Scientist: The target is a bacterial GIY-YIG domain-containing protein.

Target sequence: MSWFVYIVECCDETLYCGITCDIARRLNEHNGTLSGGAKYTASRRPVRLVASAEVESRAEAARIEARIKKLPKRKKLNFIASLKQI

Starting minibinder: SIRLSALVLIGWPIADEAEDRGEKMNEETIERIARRYAEEVSKKPAPREMMELAGRVVAESFFDSDENEALFERTFNEALREALQ

Structure prediction before any mutation:
């Protein structure tokens, strides 16, 4: 099962970072076309996917998510973009 | 095959351990962390260019000044080159 770390941009231009095994489903949850989103993004719809990276496991995704949350906004997108490179 | 994220995840705990021990993040500490990271990364089955990218990603994601990022990345690349010869 593949795991992803992702960032969405909310309507207020703030960023939300999360992990999922299915980005398309998770984005629908955030935007309310499916139940199960997050409180933060529900009040800031619509949100759009702006970055994602596939990682080796859920544990790895969680560690990367935790580090991304510590980064300044300007570094979050660059960091995830770098993870997609070979 | 190994993903870039796996290489990056080696580096953060090494740097965090220095902070957890209360070491000042001065030039000597940054260089020691970079050399240790290069040694660990060099043992992984990854292309050299991926190893170099991992070093840059850790430099940019951990350090908060251009000077510290550059010192870390330069020291890492030098140590990596030596380890791979």
């Amino acid at each position: 099962m593949s795991w992803f770390v992702y960032i969405v941009e909310c309507c207020d231009e703030t960023l939300y970072c999360g992990i999922t095994c299915d980005i398309a489903r998770r984005l629908n949850e955030h935007n309310g076309t499916l139940s199960g989103g997050a409180k933060y993004t529900a009040s800031r719809r619509p949100v759009r996917l702006v970055a994602s990276a596939e990682v080796e496991s859920r544990a790895e995704a969680a560690r990367i998510e935790a580090r991304i949350k510590k980064l300044p906004k300007r570094k979050k997108l660059n960091f995830i973009a770098s993870l997609k490179q070979i | 095959s190994i993903r870039l994220s796996a290489l990056v995840l080696i580096g953060w705990p090494i740097a965090d351990e220095a902070e957890d021990r209360g070491e000042k993040m001065n030039e000597e500490t940054i260089e020691r962390i970079a050399r240790r990271y290069a040694e660990e990364v060099s043992k992984k089955p990854a292309p050299r260019e991926m190893m170099e990218l991992a070093g840059r990603v850790v430099a940019e994601s951990f350090f908060d000044s251009d000077e510290n990022e550059a010192l870390f990345e330069r020291t890492f690349n030098e140590a990596l080159r030596e380890a791979l010869q």

All structures and binding effects here are computed predictions, not measurements.

Would the binder's Met50Ile variant be a stronger or weaker candidate?

Colleague: Neither; it is predicted to be equivalent. Both hydrophobic side chains rest against target Ile86 from the binder's third helix. The starting design remains the baseline.

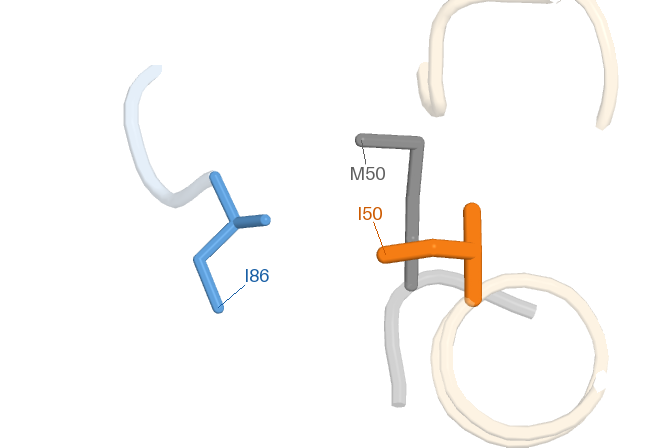
Met50Ile beside target Ile86, with the old side chain gray, the new one orange and target residues blue. Dashes in these pictures mark polar contacts in a single prediction; only those that persist from model to model count as bonds in the text.

Scientist: What is the expected effect of Trp12Phe + Met50Val + Glu69Gln?

Colleague: It is expected to diminish binding. In the baseline, first-helix Trp12 lies against target Ile64, Arg67 and Phe79, while fourth-helix Glu69 forms a salt bridge with target Lys75. The variant shrinks two hydrophobic residues and removes that charge, but has no reliable pose to show which matters.

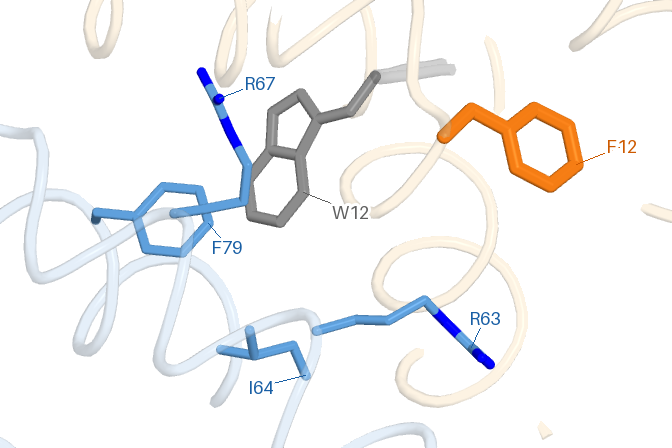
Trp12Phe with target Ile64, Arg67 and Phe79.

Scientist: Does Leu9Gln + Trp12Ala leave binding unchanged?

Colleague: No, predicted binding goes down, and the placement becomes uncertain. First-helix Leu9 normally nestles against target Glu60, Arg63 and Ile64. Making it polar while removing the neighboring tryptophan's ring plausibly strips away hydrophobic contact.

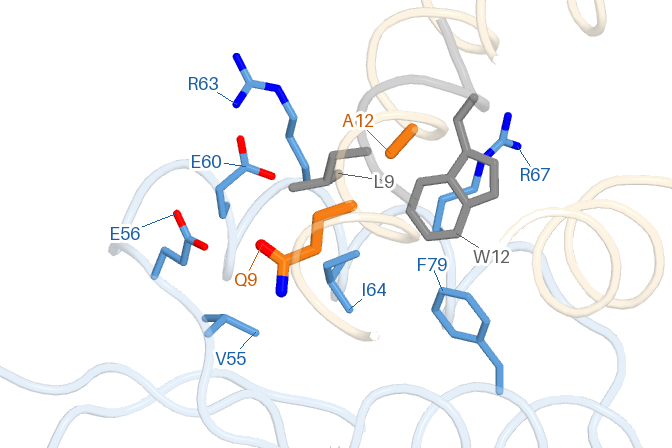
Leu9Gln + Trp12Ala with target Arg63, Ile64, Arg67 and Phe79.

Scientist: Does binding rise after Leu9Gln + Met50Ala?

Colleague: No, it is predicted to fall, with no dependable pose. Glutamine may suit target Ile64 poorly even with Trp12 present, though alanine's shorter reach toward target Ile86 could also contribute.

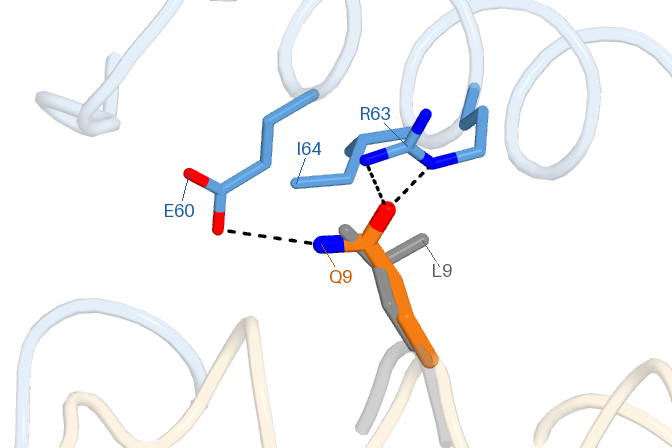
Leu9Gln with target Glu60, Arg63 and Ile64.

Scientist: Does Trp12Phe + Phe62Tyr impair binding?

Colleague: Yes, modelled binding is impaired. Binder Trp12 and third-helix Phe62 both lean on target Arg67. One ring shrinks and the other gains a hydroxyl, but without a trustworthy pose I cannot separate their effects.

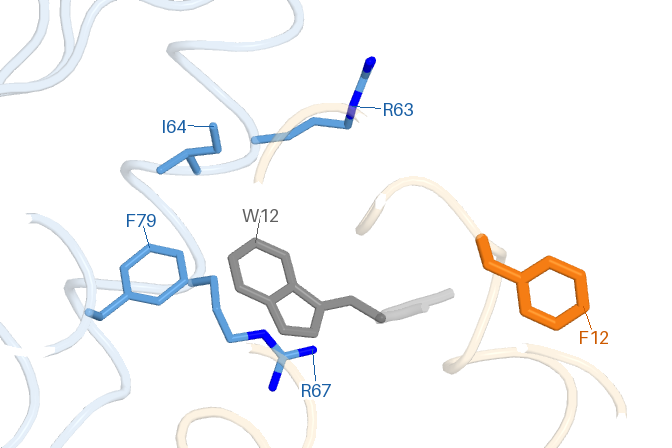
Trp12Phe, overlaid on the earlier design's pose, with target Ile64, Arg67 and Phe79.

Scientist: Should Val8Met + Trp12Leu + Ser61Phe bind worse than the baseline?

Colleague: Yes, the prediction is worse, with the pose unresolved. First-helix Val8 only grazes target Phe79 and Leu83, and third-helix Ser61 sits against that same Phe79. Enlarging both could crowd it, while position 12 loses its aromatic ring.

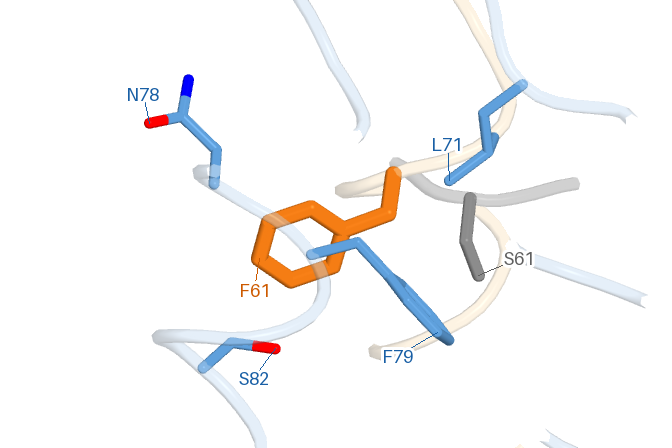
Ser61Phe with target Leu71, Asn78, Phe79 and Ser82.

Scientist: Is Ser5Thr + Ser61Asn a stronger or weaker candidate?

Colleague: Weaker, the predictions suggest. First-helix Ser5 hydrogen-bonds to target Glu60. Threonine keeps a hydroxyl but adds a methyl, and asparagine needs more room beside target Phe79. Either might fit poorly, though no firm pose confirms it.

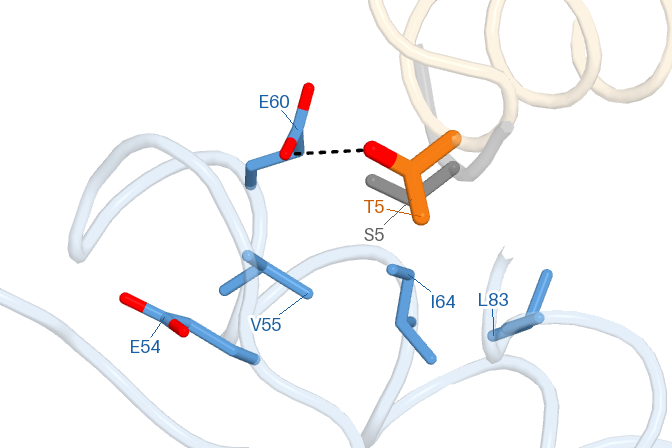
Ser5Thr with target Val55, Glu60 and Ile64.

Scientist: What should Trp12Asp do to binding?

Colleague: It is expected to weaken it, and no convincing pose emerges. Aspartate could in principle pair with target Arg67, but a small charged group probably cannot replace a ring covering target Ile64 and Phe79.

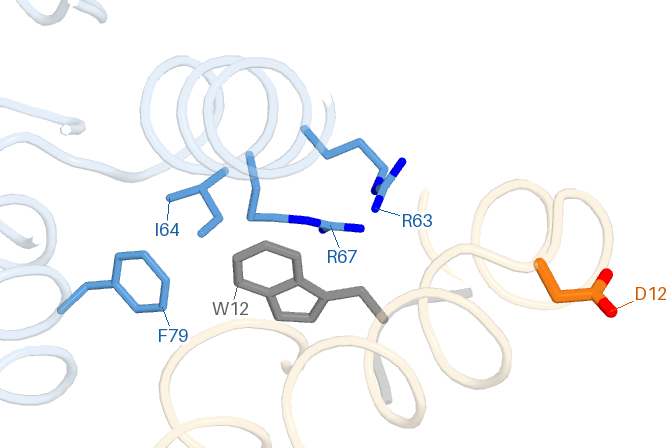
Trp12Asp, overlaid on the earlier design's pose, with target Ile64, Arg67 and Phe79.

Scientist: Is binding unchanged with Ile10Val + Trp12Ser?

Colleague: No, computed binding drops, and the docking is doubtful. First-helix Ile10 has no lasting target contact, so losing the large ring at 12 is the likelier cause.

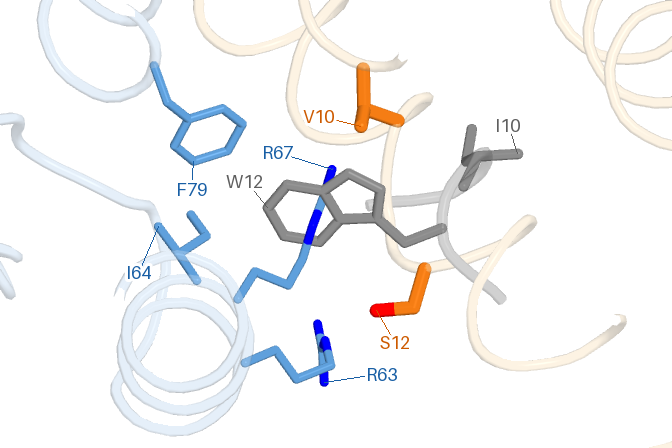
Ile10Val + Trp12Ser with target Ile64, Arg67 and Phe79.

Scientist: Does binding rise with Arg3Ser + Val57Ile?

Colleague: Yes, it is predicted to rise, and this becomes the baseline. In the binder's opening loop, Arg3 lies along target Glu54, Val55 and Glu56, with a salt bridge to Glu54. Serine gives that up but keeps the backbone hydrogen bond to Glu56 and adds another hydrogen bond there. In the third helix, Val57 touches target Phe79, and the larger isoleucine also reaches Ser82. Either change could account for the gain.

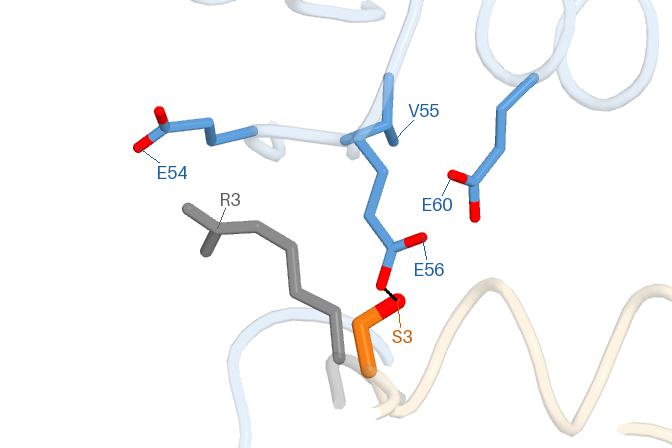
Arg3Ser with target Glu54, Val55 and Glu56.

Scientist: Does Ile2Leu + Val8Asp + Ser61Met harm binding?

Colleague: Yes, severely in the predictions, leaving no credible pose. Binder Ile2, in the opening loop, merely brushes target Glu56. Likelier problems are the charge placed near hydrophobic target Phe79 and Leu83, and the added bulk at 61.

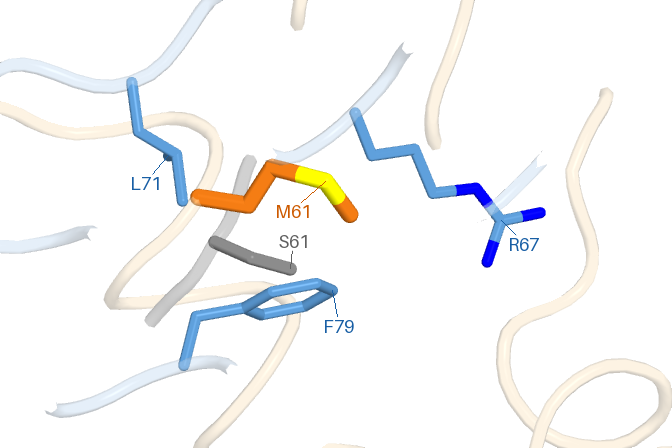
Ser61Met with target Arg67, Leu71 and Phe79.

Scientist: Should Phe62Leu bind worse than the baseline?

Colleague: No, it is predicted to bind better, and it is carried forward. Leucine hardly reaches target Arg67, where phenylalanine rests. However, binder Val8 now packs against target Phe79, and binder Asp64, in a loop, gains a salt bridge to Lys75. The smaller residue may let the binder settle differently.

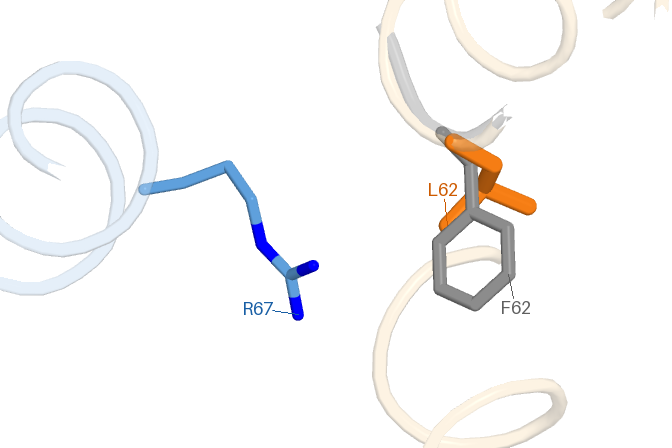
Phe62Leu beside target Arg67.

Scientist: Would Trp12Phe + Ser61Phe be stronger or weaker?

Colleague: Far weaker, by prediction. Both positions border target Phe79, so one ring shrinks there as another is introduced. Crowding is plausible, but the pose is too uncertain to tell.

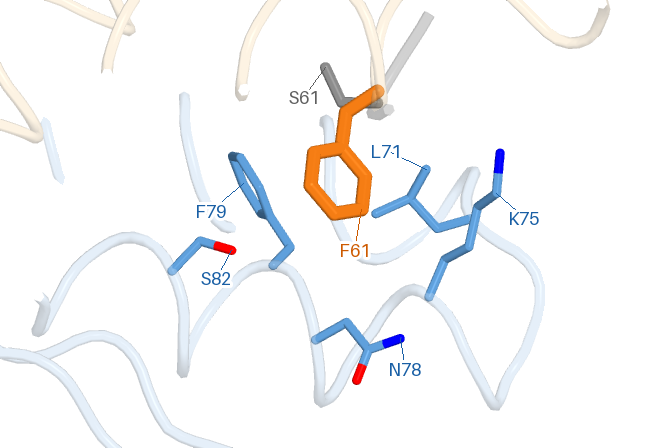
Ser61Phe with target Leu71, Lys75 and Phe79.

Scientist: What effect is expected from Trp12Phe + Glu27Pro + Leu71Arg?

Colleague: It is expected to enhance binding, and all three join the baseline. Binder Phe12 keeps target Arg67 and Phe79 but loses Ile64, and binder Glu69 loses its salt bridge to Lys75. Binder positions 27 and 71, in the second and fourth helices, make no steady target contact before or after. The contacts don't explain the gain, but phenylalanine is evidently acceptable at 12 in this setting.

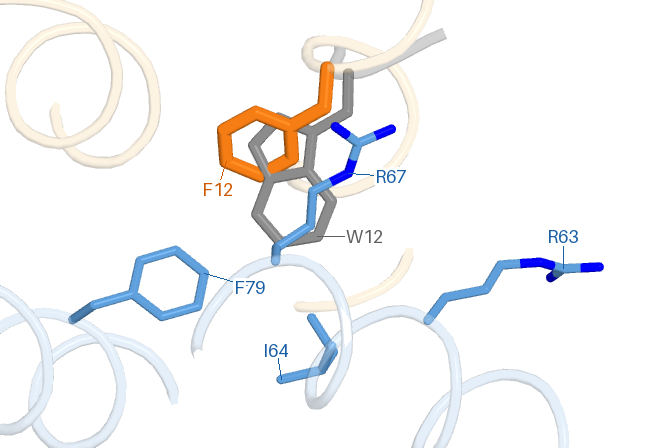
Trp12Phe with target Ile64, Arg67 and Phe79.

Scientist: Does Ser61Phe alone leave binding unchanged?

Colleague: No, predicted binding drops sharply, with no reliable pose. Binder Ser61 touches target Phe79 and makes a backbone hydrogen bond to Lys75. This variant isolates the substitution, suggesting that such a close approach leaves too little room for a ring.

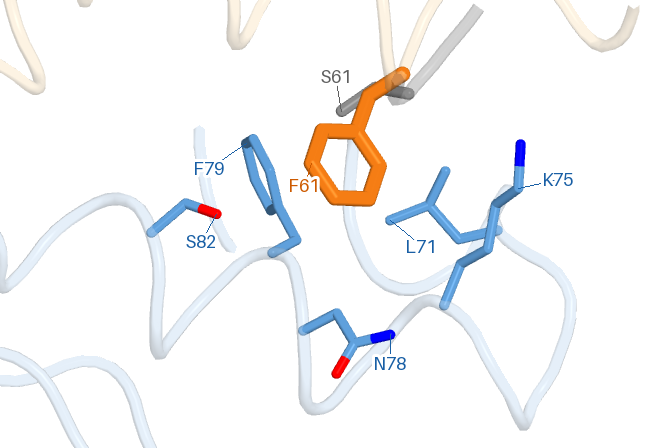
Ser61Phe with target Lys75, Asn78 and Phe79.

Scientist: Does binding rise after Tyr37Phe + Glu69Gln?

Colleague: Yes, modelled binding rises, making this the baseline. Neither second-helix position 37 nor position 69 holds a target contact before or after, and binder Ser61 stops packing against target Phe79. Removing a hydroxyl and a charge may act indirectly; the contacts offer no explanation.

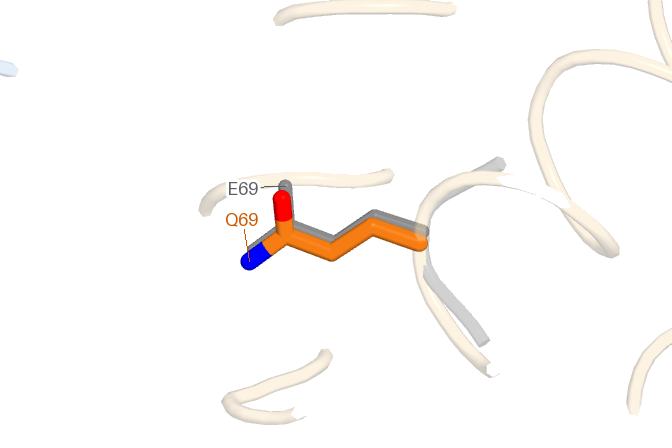
Glu69Gln, with no target residue close enough to draw.

Scientist: Does Leu53Ala impair binding?

Colleague: No, predicted binding stays about level, and the baseline stands. Third-helix Leu53 rests on target Gln85, whereas alanine just skims Ile86. This contact near the target's end appears to contribute little.

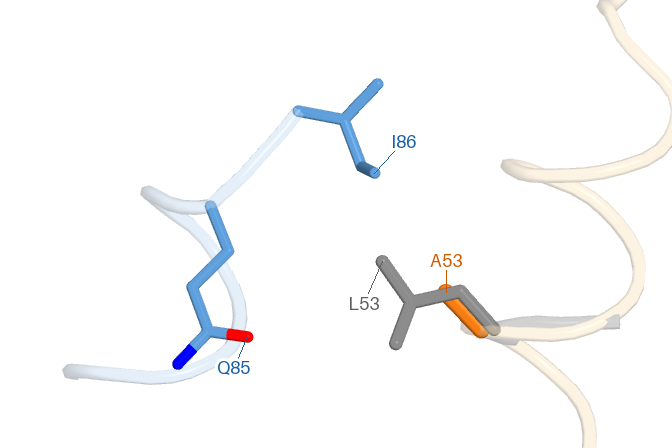
Leu53Ala with target Gln85 and Ile86.

Scientist: Should Met50Val + Ser61Phe bind worse than the baseline?

Colleague: Yes, much worse in the predictions. Binder Met50 by now has no persistent target contact, and valine only grazes target Ile86. Binder Phe61 presses against target Arg67, Leu71 and Phe79, but the backbone hydrogen bond to Lys75 is gone. The extra packing apparently does not compensate.

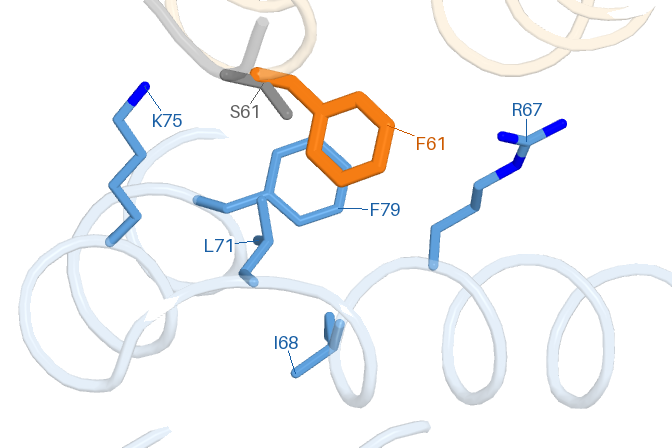
Ser61Phe with target Arg67, Leu71, Lys75 and Phe79.

Scientist: Is Ser42Ala + Ser61Phe a stronger or weaker candidate?

Colleague: It is predicted to be far weaker. Second-helix position 42 has no steady target contact either way. Binder Phe61 meets target Leu71, Lys75, Asn78 and Phe79, again without the backbone hydrogen bond, which fits the idea that bulk disturbs this spot.

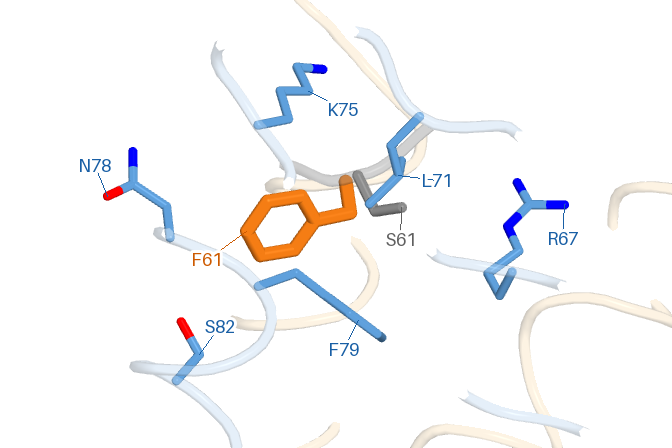
Ser61Phe with target Leu71, Lys75, Asn78 and Phe79.

Scientist: Which design is best overall?

Colleague: The one carrying Arg3Ser + Trp12Phe + Glu27Pro + Tyr37Phe + Val57Ile + Phe62Leu + Glu69Gln + Leu71Arg. It is predicted to bind far better than the start, with a confidently modelled interface.

Final sequence: SISLSALVLIGFPIADEAEDRGEKMNPETIERIARRFAEEVSKKPAPREMMELAGRIVAESLFDSDENQARFERTFNEALREALQ

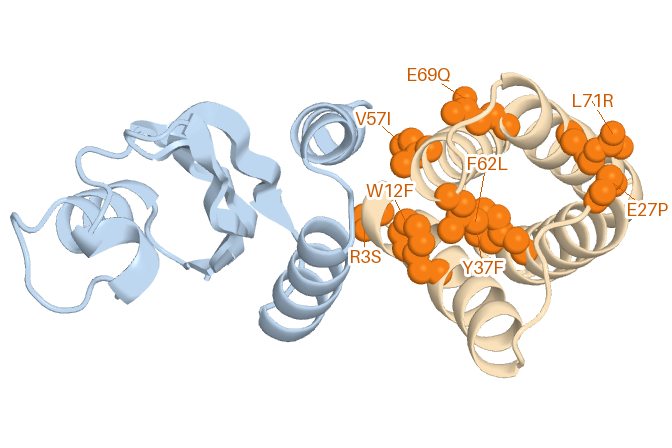
The final complex, with the target pale blue, the binder pale orange and side chains that differ from the start as orange spheres.

Scientist: What does this target want from a binder?

Colleague: The predictions favor hydrophobic cover for target Ile64, Phe79 and Leu83, supplied by binder Leu4, Val8, Leu9, Ile57 and an aromatic residue at 12. Leucine does better than phenylalanine at binder position 62.

Polar contacts surround that patch. Binder Ser5 hydrogen-bonds to target Glu60, and binder Ser3 lies against Glu56. Acidic binder residues meet the target's positive charges, Asp16 pairing with Arg67 and Asp64 with Arg74 and Lys75. Binder Glu60, Ser61 and Phe63 also hold target Lys75 through backbone hydrogen bonds. Many of these contacts are never varied alone, so their individual worth is uncertain.

Binder positions 50 and 53 appear more forgiving. The predictions argue against bulk at 61 and small polar residues at 12 and, less directly, against polar or charged replacements at 8 and 9.